Substitutions in an antibody Fv against a DUF4031 protein

The target was a DUF4031 domain-containing protein from Pseudomonadota, possibly a single domain of it.

Target sequence: MTVYVDNEQIQWRGKLWCHMVADTLPELHEFAQKLGLRRSWFQDHGQYWHYDITVSKRNMALALGAVPGDKRTIVTCAKKLKEEN

Starting Fv, numbered sequentially along each chain: VH: DVQLQESGPSLVKPSQTLSLTCSVTGDSISDGYWSWIRKFPGNRLEYMGYVWGDGTAYYNPSLKSRISITRDTSKNQYYLDLNSVTTEDTATYYCANENFEYWGQGTLVTVSA VL: DIVLTQSPATLSVTPGNSVSLSCRASQSVEKKLHWYQQKSHESPRLLIKYAKKLVSGIPSRFSGSGSGTDFTLSINSVETEDFGMYFCQQDYSDLDTFGGGTKLEIK

Predicted structure:
Amino acid sequence: MTVYVDNEQIQWRGKLWCHMVADTLPELHEFAQKLGLRRSWFQDHGQYWHYDITVSKRNMALALGAVPGDKRTIVTCAKKLKEEN
Amino acid sequence: DVQLQESGPSLVKPSQTLSLTCSVTGDSISDGYWSWIRKFPGNRLEYMGYVWGDGTAYYNPSLKSRISITRDTSKNQYYLDLNSVTTEDTATYYCANENFEYWGQGTLVTVSA
Amino acid sequence: DIVLTQSPATLSVTPGNSVSLSCRASQSVEKKLHWYQQKSHESPRLLIKYAKKLVSGIPSRFSGSGSGTDFTLSINSVETEDFGMYFCQQDYSDLDTFGGGTKLEIK
């Protein structure tokens, strides 16, 4: 089971943000808890379910075994998370 | 069960500094951003600014020369200082977490000579 | 600054009837538009986030619609506890702004 992070670095609230997804929702939330992410950073109001993560949290995610994901991987995982939940 | 509670004086004289504390329980202020909002007589809400757990802050430009928002992560508190107040700063002051899901009860601060 | 204009300023309704409240943004906020209820002497209460997502614990008679610049809060079959102030708020920019509010009162 794999957690993926992108590197889009979208500016918001004085931080740069990226997206984090995983193969399943329980694994995504479990990995997010290990990173100390807030559950409110989980976005489930559109077609693409994901966490928004700051660049600093992305760096921690990579150190904990997350894998850089390309746009196709991120989009595919994010849509699957919505479809299966 | 996140709870926020404002504390501080209810009366401040013009030209003085308004200082408020927000005490947070049920969540850590070490992550995320934490906000101050005020409501004037007449029901107008104004966003004042935020502070992140790492100390990064943003201030409403209309207040930027007078406002400071700081935090103490060891006490799980964050603070509002508004300098050089006038009667136009009379308002109910709220603290709120990110996304504004949880608000404090609000504290009315009156600026009067 | 992104200006949020709410209309009407006051809306009088008989309980049981349905109402719609408008919020218009001066520029697109995409879906970053949120709705709050505030009763006298209470803190604001989040009802709807991201234009359409009902917050847990909020009655299903509340719903939201819109994106970009035009947003609507709807209350189907207003109940007596629904009377009070309603605000929209955007967090698309770093400077959050609120609408001027709509007062919902008994007719």

Nothing was measured: every structure and outcome here is a computed prediction.

The first step paired heavy-chain G32K with T56P, and the result was a large decline in predicted binding. G32 in CDR-H1 had only grazed target R38, and T56 in CDR-H2 target K15. The variant could not be placed reliably. Lysine might repel R38, or proline might distort the loop, but neither was tested alone.

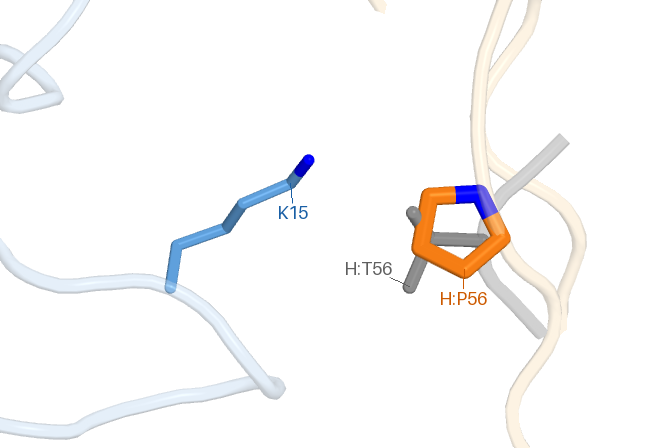
Heavy-chain T56P near target K15, overlaid on the earlier pose, with the old side chain gray, the new one orange and target residues blue. Here and below, any dashes link polar atoms that lie close in one sampled model; the text follows the consensus of the predictions, so the two can differ.

With light-chain D91Q and D96S, both in CDR-L3, the complex was predicted to hold about as tightly as the running best. Q91 kept the backbone hydrogen bond to target W12 but not the packing. S96 gave up a salt bridge to target R13, and heavy-chain E98 lost its hydrogen bond to target S40. These contacts appeared dispensable, though the pair was not kept.

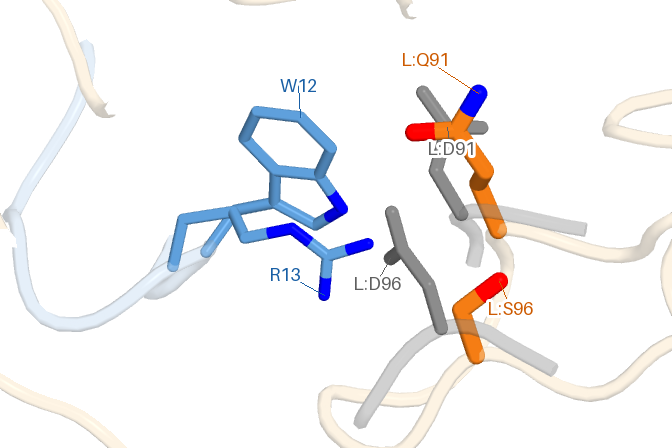
Light-chain D91Q and D96S beside target W12 and R13.

Carrying heavy-chain D27Q, the Fv was predicted to be a much weaker binder. D27 in CDR-H1 had formed a salt bridge with target R38, and the neutral glutamine left no trustworthy pose, suggesting that the charge pair helped anchor the complex.

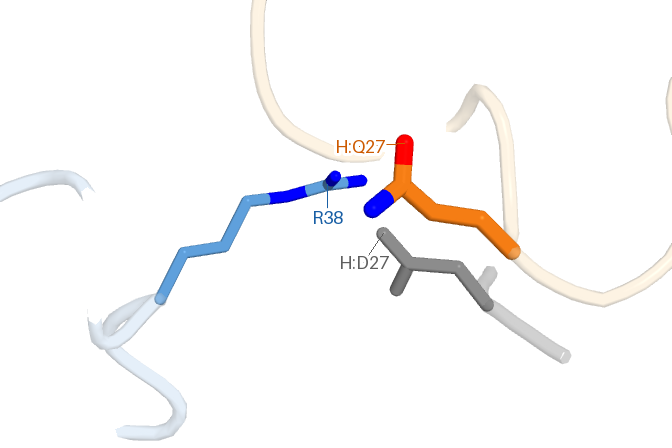
Heavy-chain D27Q beside target R38.

Next came heavy-chain D54P and T56V, in CDR-H2. They badly hurt predicted binding. The salt bridge from D54 to target K15 was removed, and the binding position became uncertain. The lost charge was a plausible cause, though proline's rigidity or the valine could have contributed.

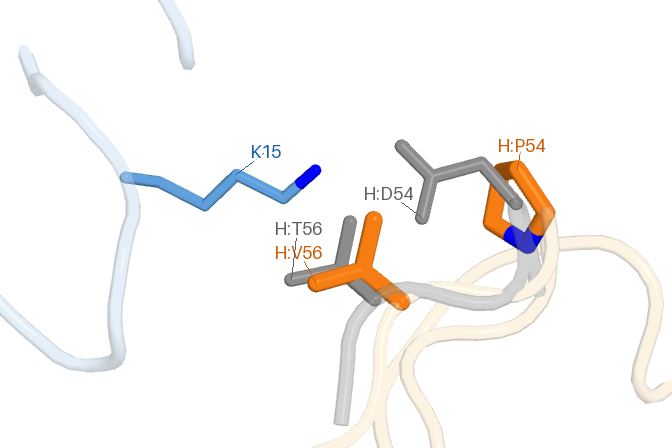
Heavy-chain D54P and T56V near target K15, overlaid on the earlier pose.

For the heavy-chain E98Y variant, predicted binding deteriorated. E98 in CDR-H3 had lain against target R38, formed a salt bridge with it, and hydrogen-bonded to target S40 and W41. Tyrosine gave no dependable pose, probably because a bulky, neutral ring could not replace a carboxylate serving these polar partners.

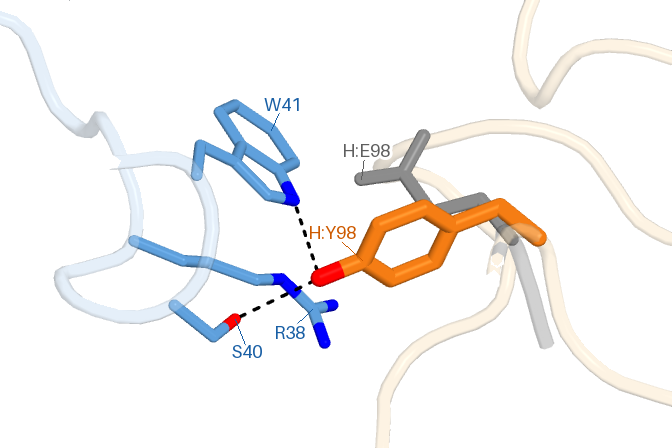
Heavy-chain E98Y with target R38, S40 and W41.

After heavy-chain Y33W, the modelled interface was more stable. Y33 in CDR-H1 had rested against target W12 and R13; tryptophan kept those contacts and also reached target W17. Its larger ring likely covered this aromatic patch more fully. This variant became the running best.

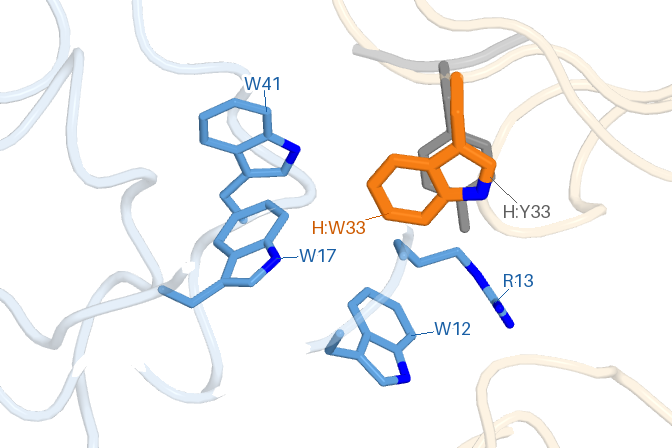
Heavy-chain Y33W among target W12, R13, W17 and W41.

Introducing heavy-chain D27E with light-chain Y92W brought a decline in predicted binding. E27 preserved the salt bridge to target R38, while position 92 in CDR-L3 went from brushing target W12 to making a backbone hydrogen bond with it. These contacts did not explain the decline, and neither substitution could be singled out.

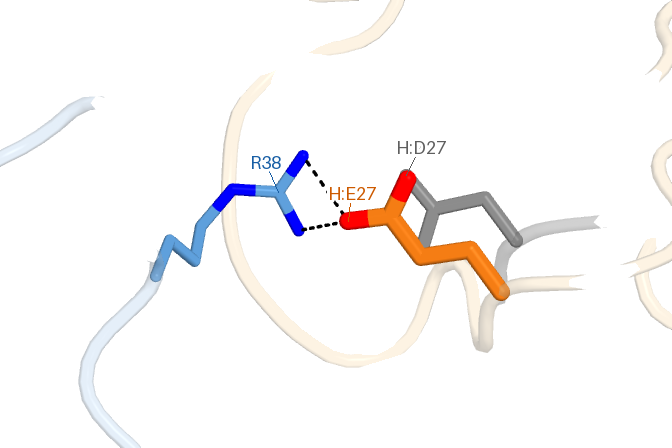
Heavy-chain D27E beside target R38.

The light-chain D91E variant was predicted to bind less tightly than the running best. The backbone hydrogen bond and packing with target W12 gave way to glancing contact with W12 and R13. Since the similarly long glutamine had been tolerated alongside D96S, length alone seemed an insufficient explanation; the displaced charge may have mattered.

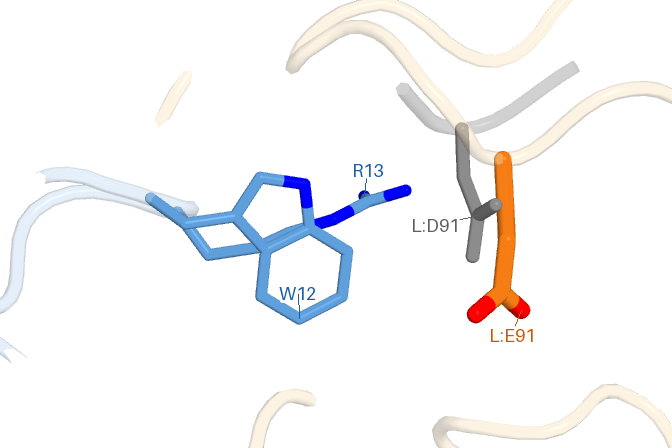
Light-chain D91E beside target W12 and R13.

Carrying heavy-chain W52F and T56S, the Fv was expected to be a far weaker binder. W52 in CDR-H2 had nestled against target K15, W17 and W41 and hydrogen-bonded to the backbone of target R13, whereas T56 only skimmed target G14 and K15. No reliable pose emerged. Phenylalanine is smaller and lacks tryptophan's ring NH, which made it the likelier, though unproven, cause.

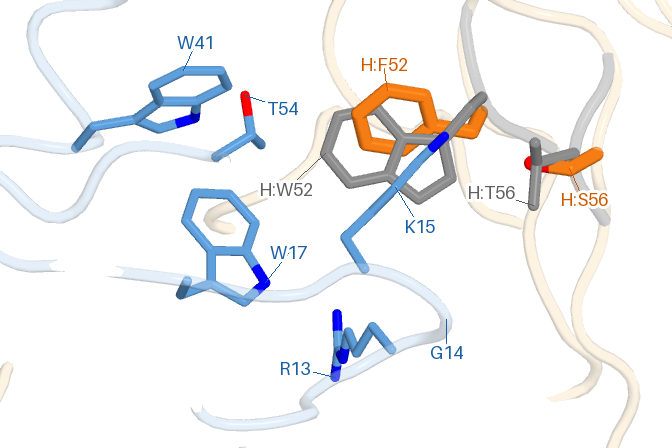
Heavy-chain W52F and T56S with target R13, G14, K15, W17, W41 and T54.

The next step combined heavy-chain N99H and light-chain Y92K. Together they helped predicted binding. In CDR-H3, N99 had lightly touched target S40, and histidine also brushed target W12. Light-chain position 92 remained marginal to W12, and heavy-chain D31 lost a backbone hydrogen bond to target R38. The contacts offered no clear reason for the gain. Both substitutions joined the running best.

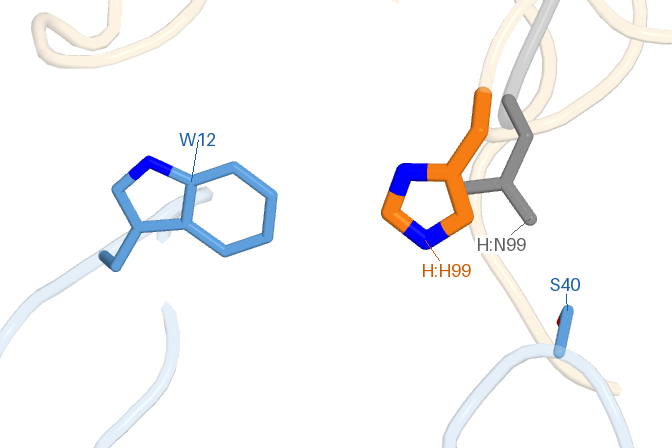
Heavy-chain N99H near target W12 and S40.

For the heavy-chain W52Q variant, predicted binding deteriorated sharply, and the complex had no convincing arrangement. Glutamine can donate a hydrogen bond but has no broad ring to lay against target K15, W17 and W41. Taken with the phenylalanine variant, this suggested that the site needed the whole indole.

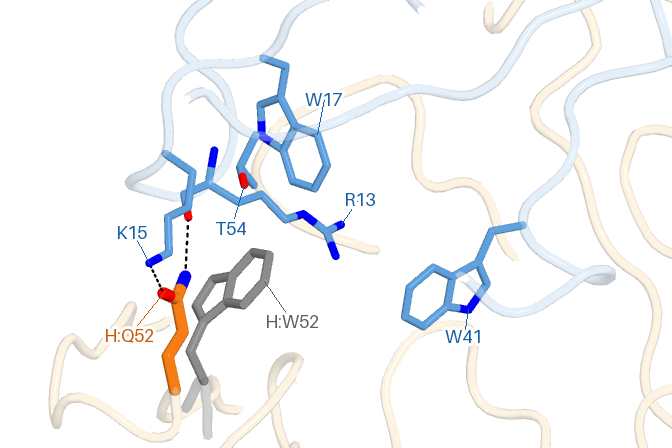
Heavy-chain W52Q with target R13, K15, W17, W41 and T54.

After heavy-chain D54Q, the modelled interface was much less stable. The salt bridge to target K15 vanished, and glutamine found no lasting partner. Other contacts shifted: heavy-chain W33 lost its packing with target R13, while heavy-chain S28 and D31 gained backbone hydrogen bonds to target R38. These evidently did not compensate for the missing charge pair.

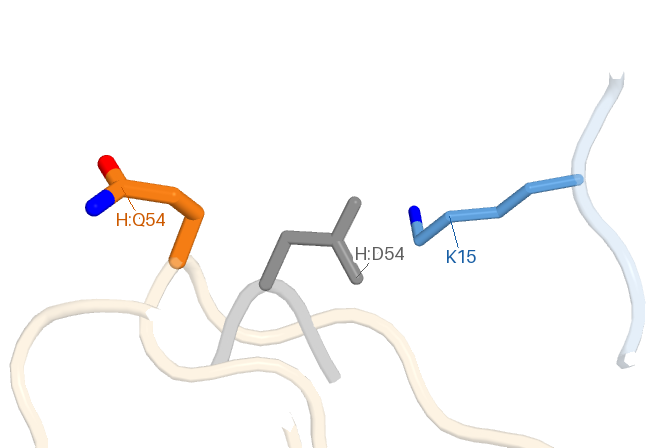
Heavy-chain D54Q beside target K15.

Introducing heavy-chain D54S with light-chain Y50W produced a steep fall in predicted binding. Light-chain Y50 in CDR-L2 had hydrogen-bonded to target Q43 and leaned on target H45, but the variant could not be positioned with confidence. Losing the heavy-chain D54 charge again might have sufficed, so the tryptophan's own effect remained unknown.

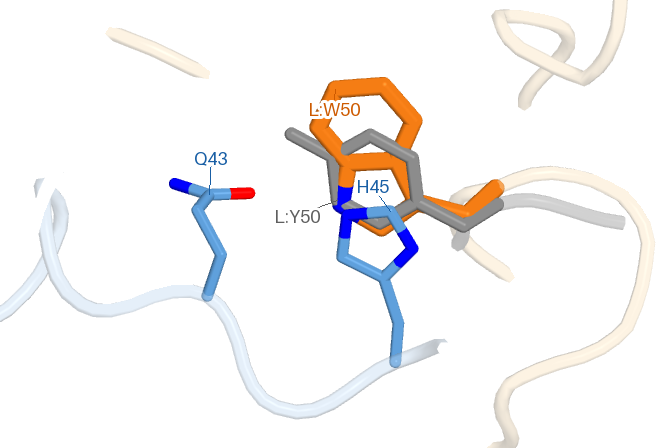
Light-chain Y50W beside target Q43 and H45.

With heavy-chain Y50R, the complex was predicted to hold less tightly than the running best. This CDR-H2 tyrosine had packed against target R13 and hydrogen-bonded to the backbone of R13 and G14. Arginine kept the packing but lost those bonds and put a positive charge near R13. Despite new packing elsewhere, heavy-chain W33 lost contact with target W12 and W17, and heavy-chain W52 lost its hydrogen bond. Repulsion plausibly unsettled the patch.

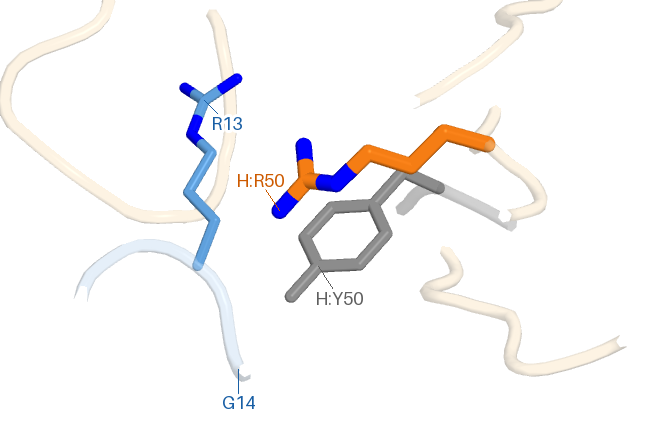
Heavy-chain Y50R beside target R13 and G14.

Carrying heavy-chain S28T and light-chain S93T, the Fv was predicted to be a stronger binder. Position 28 in CDR-H1 still only grazed target R38, and position 93 in CDR-L3 kept its backbone hydrogen bond to target R13. Heavy-chain D31 gained packing against target W41. The added methyl groups may have steadied the loops, though neither could be credited separately. Both were kept.

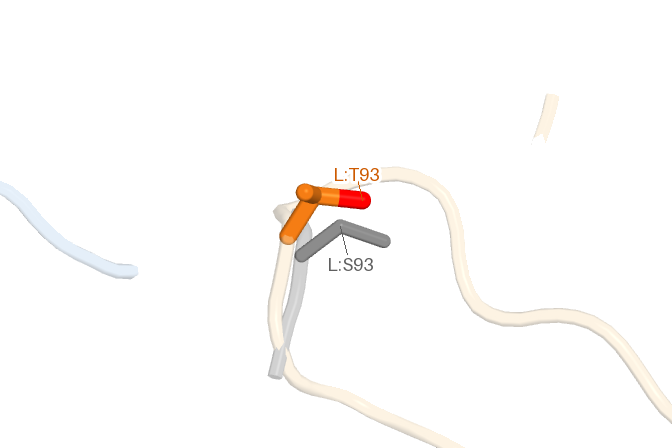
Light-chain S93T, with no target residue close enough to be drawn.

The best design thus carried heavy-chain S28T, Y33W and N99H with light-chain Y92K and S93T. It was predicted to bind far better than the starting Fv, with moderate confidence in the interface.

Final Fv: VH: DVQLQESGPSLVKPSQTLSLTCSVTGDTISDGWWSWIRKFPGNRLEYMGYVWGDGTAYYNPSLKSRISITRDTSKNQYYLDLNSVTTEDTATYYCANEHFEYWGQGTLVTVSA VL: DIVLTQSPATLSVTPGNSVSLSCRASQSVEKKLHWYQQKSHESPRLLIKYAKKLVSGIPSRFSGSGSGTDFTLSINSVETEDFGMYFCQQDKTDLDTFGGGTKLEIK

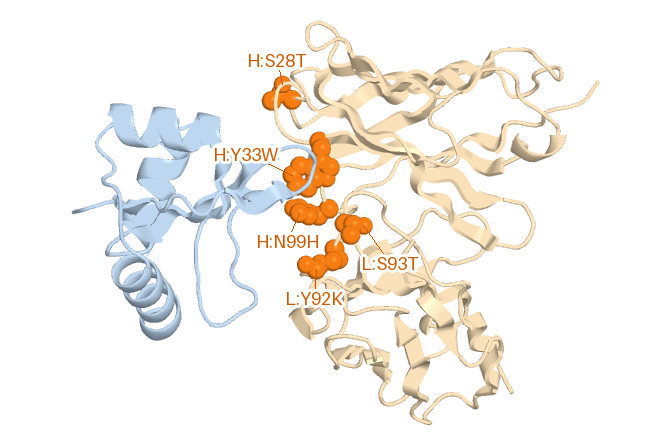
The whole final complex, with the target pale blue, the binder pale orange and the changed side chains as orange spheres.

Against this target, the predictions favored acidic side chains facing its positive charges: heavy-chain D27 and E98 at R38, and heavy-chain D54 at K15. They favored large aromatics over the target's tryptophans, with heavy-chain W33 on W12, R13 and W17, and heavy-chain W52 on K15, W17 and W41. Heavy-chain Y50 suited the backbone of target R13 and G14, and light-chain position 91 fared better with aspartate than glutamate beside target W12.

The predictions argued against neutralizing those heavy-chain acids, shrinking heavy-chain W52, or putting arginine at heavy-chain position 50 beside target R13. The light-chain D96 salt bridge appeared less important. Peripheral positions left room for predicted gains, but those came in pairs and supported no rule for any single residue.